# Tuning a minibinder against FosB

Target, the metallothiol transferase FosB from Bacillales: MILGINHLTFSVQNLNDSVDFYVKNLDAKLLYLEKKTAYLELAGIWIALNQEDIPRNEIKFSYTHTAFTIKEEEVQFWYNKLTQNNVKILNGRKRHSEERRSIYFEDPDGHKLELHTGTMKERINFYEKKT

Starting minibinder, 92 residues: GKKLSLYELKKKAEKLARKAFKELKKDLKEFPGNENLKQFKSLLKRYMKKAAAAKKNGNESEFLTAYRMFINYYEPYRDIAARIRRESQQQQ

Predicted structure:
Amino acid sequence: MILGINHLTFSVQNLNDSVDFYVKNLDAKLLYLEKKTAYLELAGIWIALNQEDIPRNEIKFSYTHTAFTIKEEEVQFWYNKLTQNNVKILNGRKRHSEERRSIYFEDPDGHKLELHTGTMKERINFYEKKT
Amino acid sequence: GKKLSLYELKKKAEKLARKAFKELKKDLKEFPGNENLKQFKSLLKRYMKKAAAAKKNGNESEFLTAYRMFINYYEPYRDIAARIRRESQQQQ
């Protein structure tokens, strides 16, 4: 039986810049660091960063993203923190209040990240009402 | 709660930096080819340079940010250096 997410791995161009990004902006904890690999803990999740010299264009064009949960009352705090640190905030579309709130942004390599306050059950209930 | 003056924070940061780089010098002398220790030296130097520049420019906000990042890297440095030393002793 699959028991959960073991870890997420991100390919990065510059290891130290990416470690800085996750530690500074998302409060990740650095637990392991070698020449081309770092392990972070973020909200109890193992995040692996692997430095690779590869093209990054496909990352930037993909909708593929990772979403982390935050509390509704913390949305403005996180938005202010990310903007004050010059993190690239992606434009979100207007949402119905039942879709909850999200902040979309990018890491240094263009990996798409999201902070989201809602649950899957809430989203399904909202869409079923519209049909 | 207790709030340190900017002067006291700058003194505390300078003292921590001297301690950290003394420890790094000893660790790199014991493990001269260790890439993890070299990377921590680079990260810690980066934020001490940022703190020094912020101090020179009178920018309290940038100084506090740089000092917090220095602490955020100093703590895992100590844990990782201890692990490196323990693993070296186990191979003996």

The site on FosB spanned a helix (N16, D17, V19, D20, V23, K24), a largely hydrophobic strand (L30 to L33) and a charged loop (E34, K35). The binder faced it with helices 2 and 3.

All structures and binding effects here were computed, and none was tested experimentally. Each variant was built on and compared with the template, the best design up to that point.

## 1. N36Y

N36, in binder helix 2, rested against target L33. With N36Y, the modeled complex seemed more loosely bound. It had no reliable pose, but the aromatic ring may have been too bulky here.

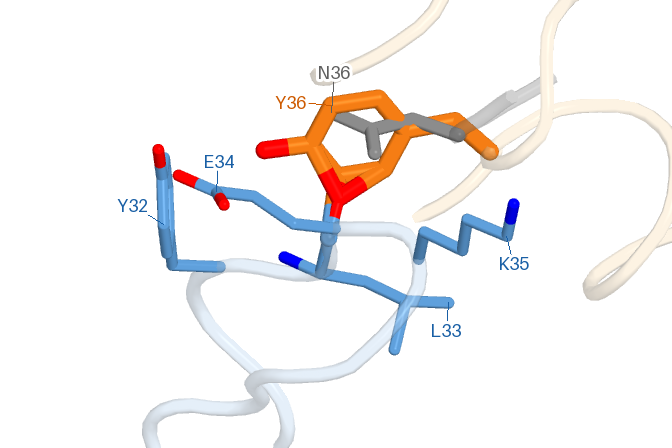
N36Y near target Y32 to K35, with the old side chain gray, the new one orange and target residues blue. Here and below, any dashes link polar atoms that lie close in one sampled model; the text follows the consensus of the predictions, so the two can differ.

## 2. F40W, L43M, M69P

F40 contacted target L30 and L33, L43 met target N16 and L33, and M69 in helix 3 met target K24. This variant was predicted to bind less tightly than the template. Its placement was uncertain; proline can break a helix, but no single mutation could be blamed.

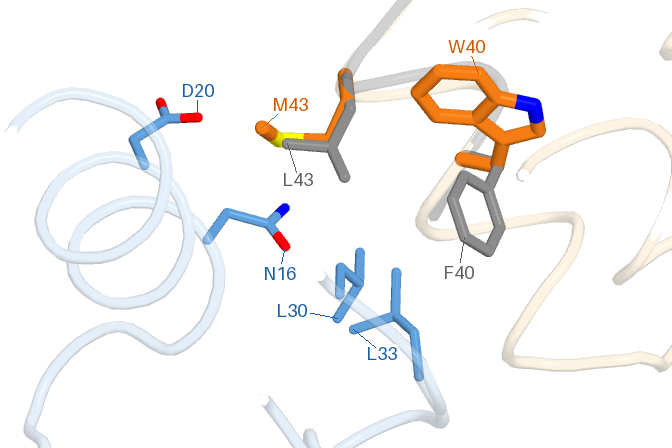
F40W and L43M, overlaid on the template's pose, near target N16, L30 and L33.

## 3. N36Y, N72S, I80L

N36 touched target L33, while N72 and I80 in helix 3 touched target V23 and L31. The calculations suggested poorer binding, with no dependable pose. N36Y had been unfavorable alone, so this said little about the other two mutations.

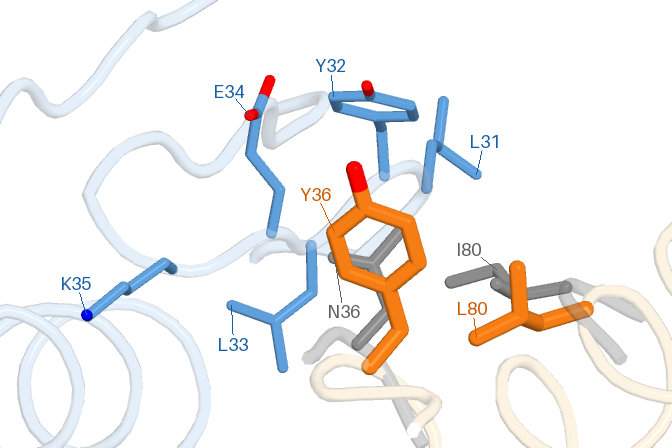
N36Y and I80L near target L31 to K35.

## 4. F40R, M69L, N72W

F40 covered target L30 and L33, M69 met target K24, and N72 met target V23. For this variant, predicted binding strength shrank. The arrangement was unresolved, though burying arginine's charge against two leucines was a plausible cost.

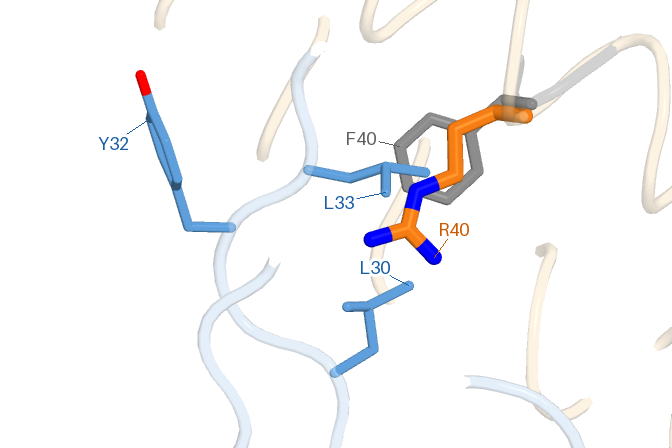
F40R, overlaid on the template's pose, near target L30, Y32 and L33.

## 5. R46H

R46, in helix 2, formed salt bridges with target D17 and D20. R46H was predicted to reduce affinity. No trustworthy pose emerged, but the shorter, mostly neutral histidine probably could not keep those bridges.

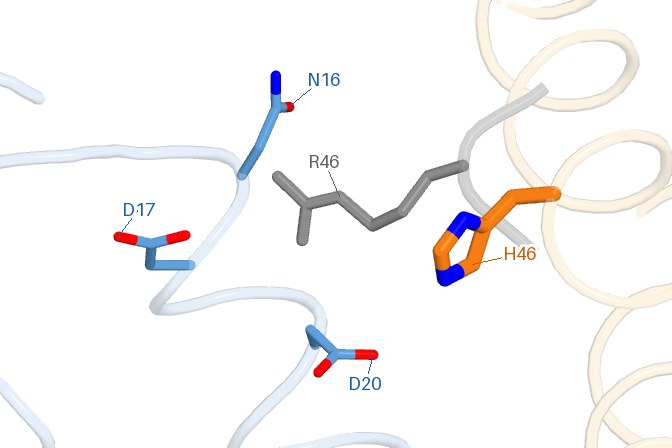
R46H near target N16, D17 and D20.

## 6. N36D, Q39R, L43I

N36 touched target L33, and L43 met target N16 and L33. Q39 lay along target L33 to K35, hydrogen-bonding to the loop's backbone. With these mutations, the binder was expected to bind worse. Lacking a firm pose, the model offered no explanation.

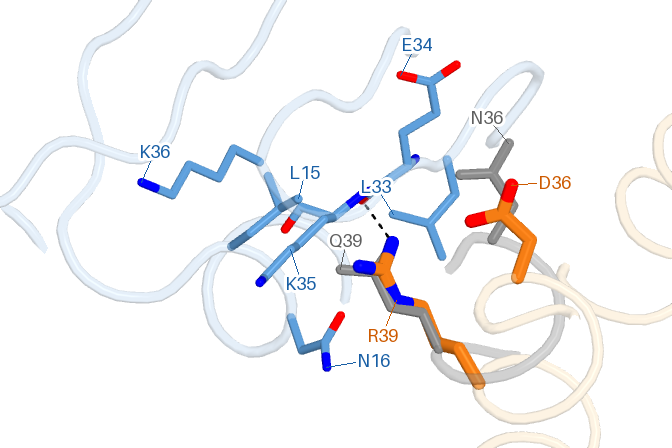
N36D and Q39R near target N16 and L33 to K36.

## 7. N36R, T65D, N72Q

N36 touched target L33, T65 in helix 3 grazed target K24, and N72 met target V23. The modeled complex seemed more tightly bound, and this variant became the template.

R36 kept the L33 contact and added a salt bridge to target E34. Q72 still met V23, while D65 had no steady partner. The new charge pair may have helped, although the three mutations were not separated.

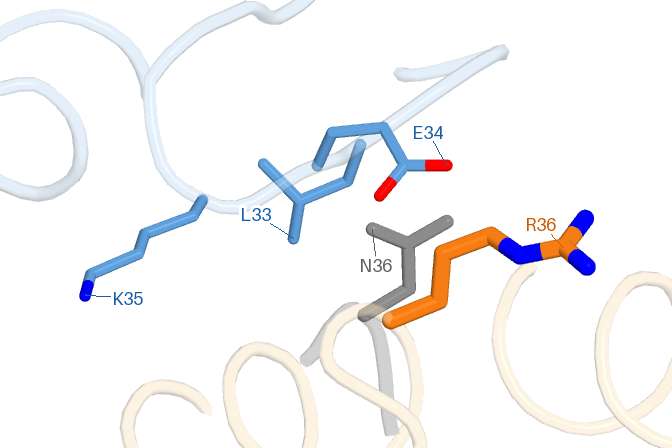
N36R near target L33, E34 and K35.

## 8. R36W

R36 lay against target L33 and paired with target E34. The R36W variant was predicted to bind far less tightly, and could not be placed reliably. Together with N36Y, this suggested that the position suited a flexible side chain better than a rigid ring.

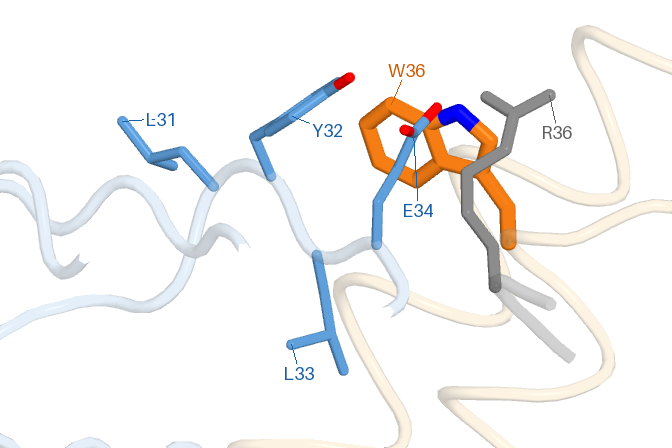
R36W near target L31 to E34.

## 9. E35D, L43V, Y73A

Binder E35 touched target K35, and L43 met target N16. Y73, in helix 3, covered target V19, V23 and L30 and hydrogen-bonded to target D20. The calculations suggested much poorer binding, with an uncertain pose. Losing tyrosine's broad contact was a likely, but unisolated, cause.

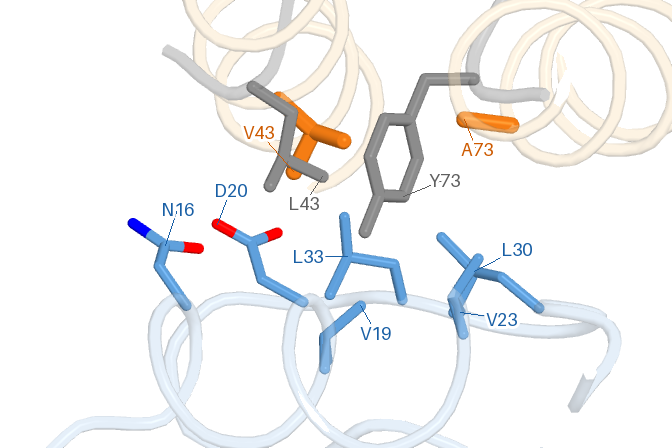
Y73A and L43V near target N16, V19, D20, V23, L30 and L33.

## 10. P76S

P76, in helix 3, only brushed target L30. For P76S, predicted binding strength grew, and the mutation entered the template.

S76 sat against L30 and hydrogen-bonded to its backbone. Binder I80 gained contact with target L31, R83 bonded to that residue's backbone, and R36 reached target Y32. Lost were the links from R36 and Q39 to target E34 (a salt bridge and a hydrogen bond) and from L43 to target N16. Replacing proline with a small hydrogen-bond donor probably let helix 3 settle along the strand.

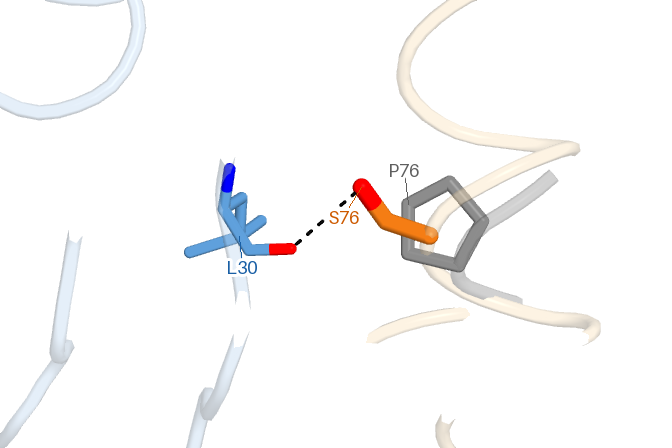
P76S beside target L30.

## 11. Y73E, S76L, I80L

Y73 bridged the target's helix and L30, S76 bonded to the L30 backbone, and I80 touched target L31. The combination was predicted to reduce affinity sharply. No convincing pose resulted; glutamate may have suited the hydrophobic patch poorly, and leucine lacked serine's hydroxyl.

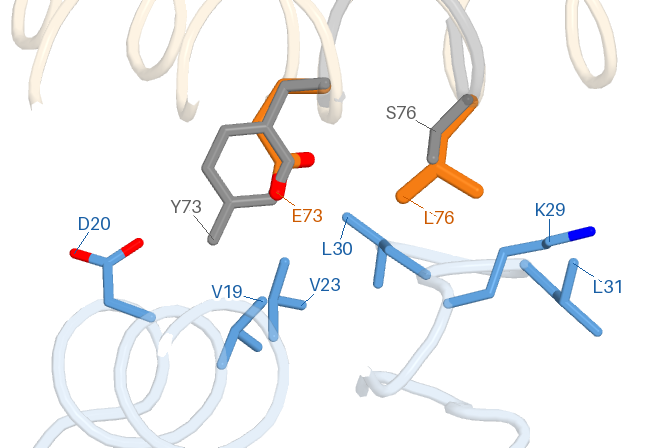
Y73E and S76L, overlaid on the template's pose, near target D20, V23 and L30.

## 12. L43I

L43 now lightly touched target D20, L30 and L33. With L43I, the binder was expected to bind worse.

I43 skimmed only L33. Binder Q39 regained its bond to the target E34 backbone but lost target K35, and R36 lost target Y32. Isoleucine's branching near the backbone may have fitted this space less well.

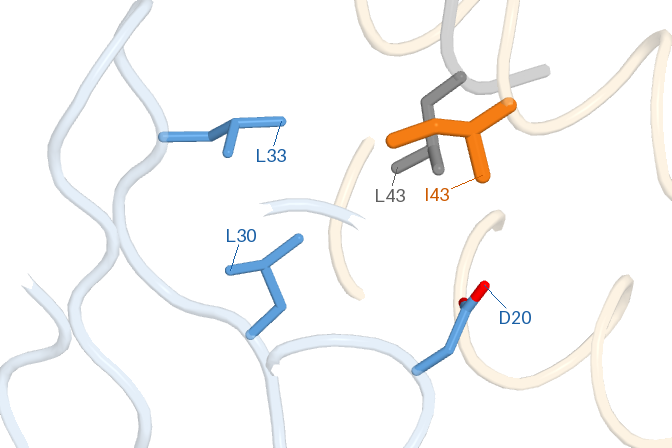
L43I near target D20, L30 and L33.

## 13. E35K, R46Y, Y73E

Binder E35 touched target K35, R46 paired with target D20, and Y73 covered target V19, V23 and L30. The modeled complex seemed far more loosely bound, with no settled arrangement. K35 and E73 each set a like charge near the target (K35 and D20, respectively), but their shares were unknown.

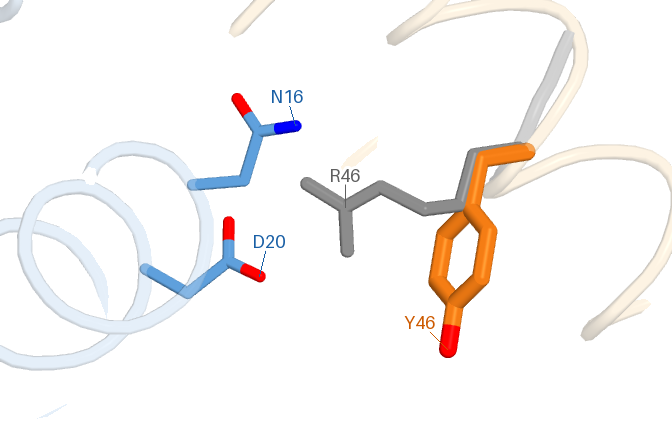
R46Y, overlaid on the template's pose, near target N16 and D20.

## 14. R46A

R46 formed a salt bridge with target D20. The R46A variant was predicted to bind less tightly. A46 made no lasting contact, although binder Y73 gained a bond to the D20 backbone. As with R46H, removing a positive partner for D20 seemed costly.

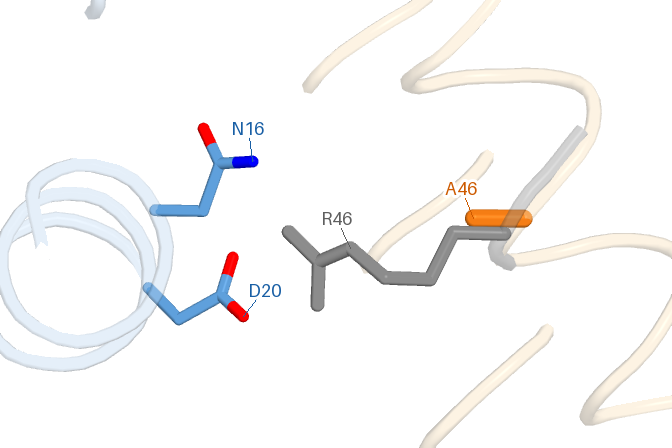
R46A near target N16 and D20.

## 15. Y47E

Y47, in helix 2, leaned on target D20 and hydrogen-bonded to it. The calculations suggested essentially unchanged binding, and the template stayed. E47 put a negative charge close to D20, so the contacts did not explain this tolerance.

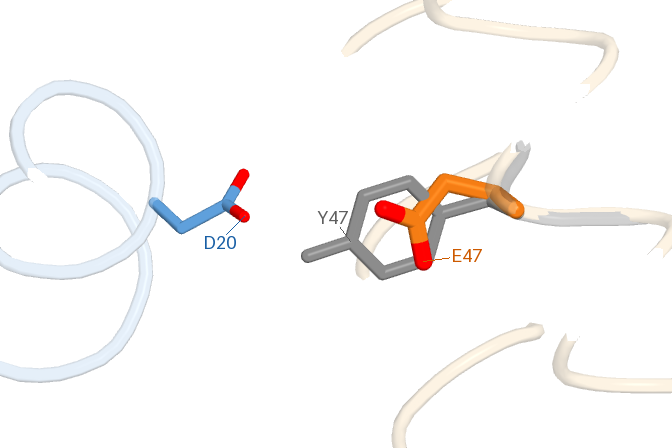
Y47E beside target D20.

## 16. Y47K

The same tyrosine, hydrogen-bonded to target D20, was next replaced by lysine. Predicted binding strength grew, and Y47K joined the template.

K47 took over the D20 salt bridge from R46, which instead hydrogen-bonded to target N16. Binder L43 gained contact with target L33, and D65 with target K24. Since glutamate had been tolerated, the gain may have come from this wider adjustment as well as from charge pairing.

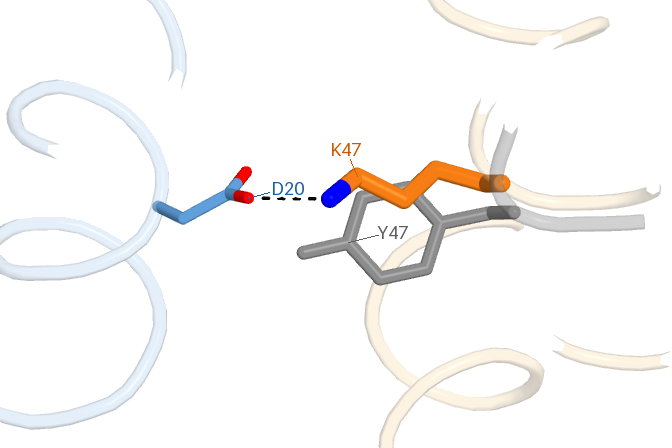
Y47K beside target D20.

## 17. M69L

M69 lay against target D20, V23 and K24. M69L was predicted to enhance affinity and was carried forward.

L69 touched the same three residues, so the contacts alone gave no reason. Leucine is less flexible and may have lost less freedom on binding. Its appearance in the unfavorable variant 4 showed how companions can mask a useful mutation.

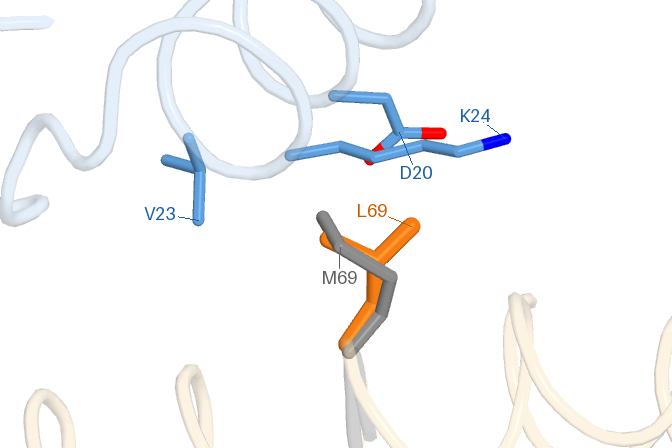
M69L near target D20, V23 and K24.

## 18. E35P, Q39A, R46S

Binder E35 grazed target E34 and K35, Q39 lay along target L33 to K35, and R46 touched target N16. With these mutations, the binder was expected to bind better, and all three entered the template.

P35 brushed E34, A39 kept L33 and E34, and S46 skimmed N16. Binder K50 gained a salt bridge to target D17, K47 added contact with target D20, and L43 regained N16. Binder Q72 lost target V23, and D79 lost its bridge to target K29. Smaller side chains may have eased helix 2's approach, and R46 was probably expendable once K47 paired with D20.

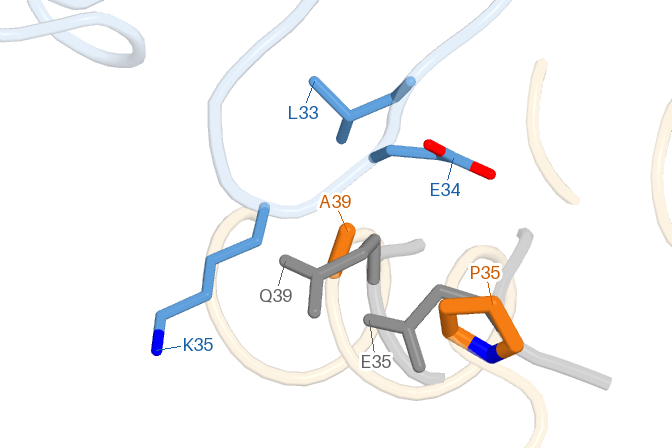
Q39A and E35P near target L33, E34 and K35.

## 19. R68F

R68, in helix 3, had no steady target contact. With R68F, the modeled complex seemed about as tightly bound, and the template stayed. F68 only grazed target V23 and K24. Binder Q72 regained V23 while K50 lost its bridge to target D17, changes that may have canceled out.

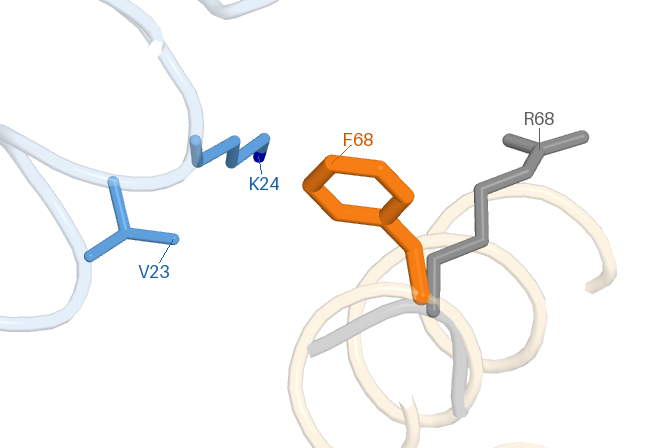
R68F near target V23 and K24.

## What FosB wants from a binder

Variant 18 was the best design, predicted to bind far better than the start, with a confidently modeled interface. It carried E35P, N36R, Q39A, R46S, Y47K, T65D, M69L, N72Q and P76S.

Final sequence: GKKLSLYELKKKAEKLARKAFKELKKDLKEFPGNPRLKAFKSLLKSKMKKAAAAKKNGNESEFLDAYRLFIQYYESYRDIAARIRRESQQQQ

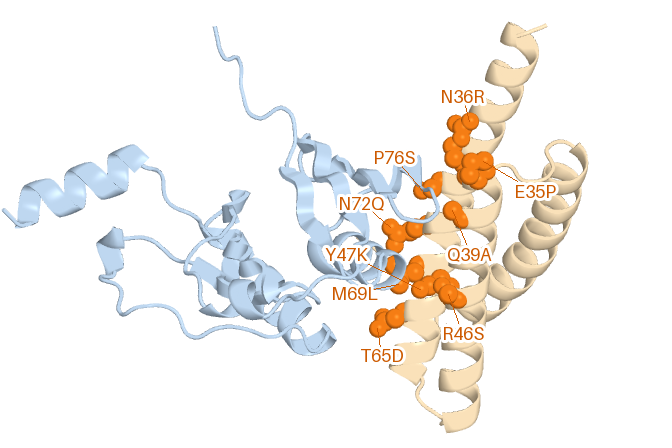
The final complex, with the target pale blue, the binder pale orange and mutated side chains as orange spheres.

The predictions favored a hydrophobic center, with binder F40, L43, L69 and Y73 against target V19, V23, L30 and L33, and Y73 also hydrogen-bonding to target D20. Along the target's strand, they favored a small hydrogen-bond donor at binder position 76, supported by I80 and R83 at target L31. Complementary charges lined the target's helix: binder K47 and K50 faced D20 and D17, and binder D65 faced K24. Near the loop, the best design used a flexible arginine at 36 and a small alanine at 39, though neither was introduced alone.

The predictions argued against aromatic rings at binder position 36, isoleucine at 43, and removing R46 before another positive residue paired with target D20. Replacing F40 or Y73 also looked unfavorable, although both were changed only in combinations.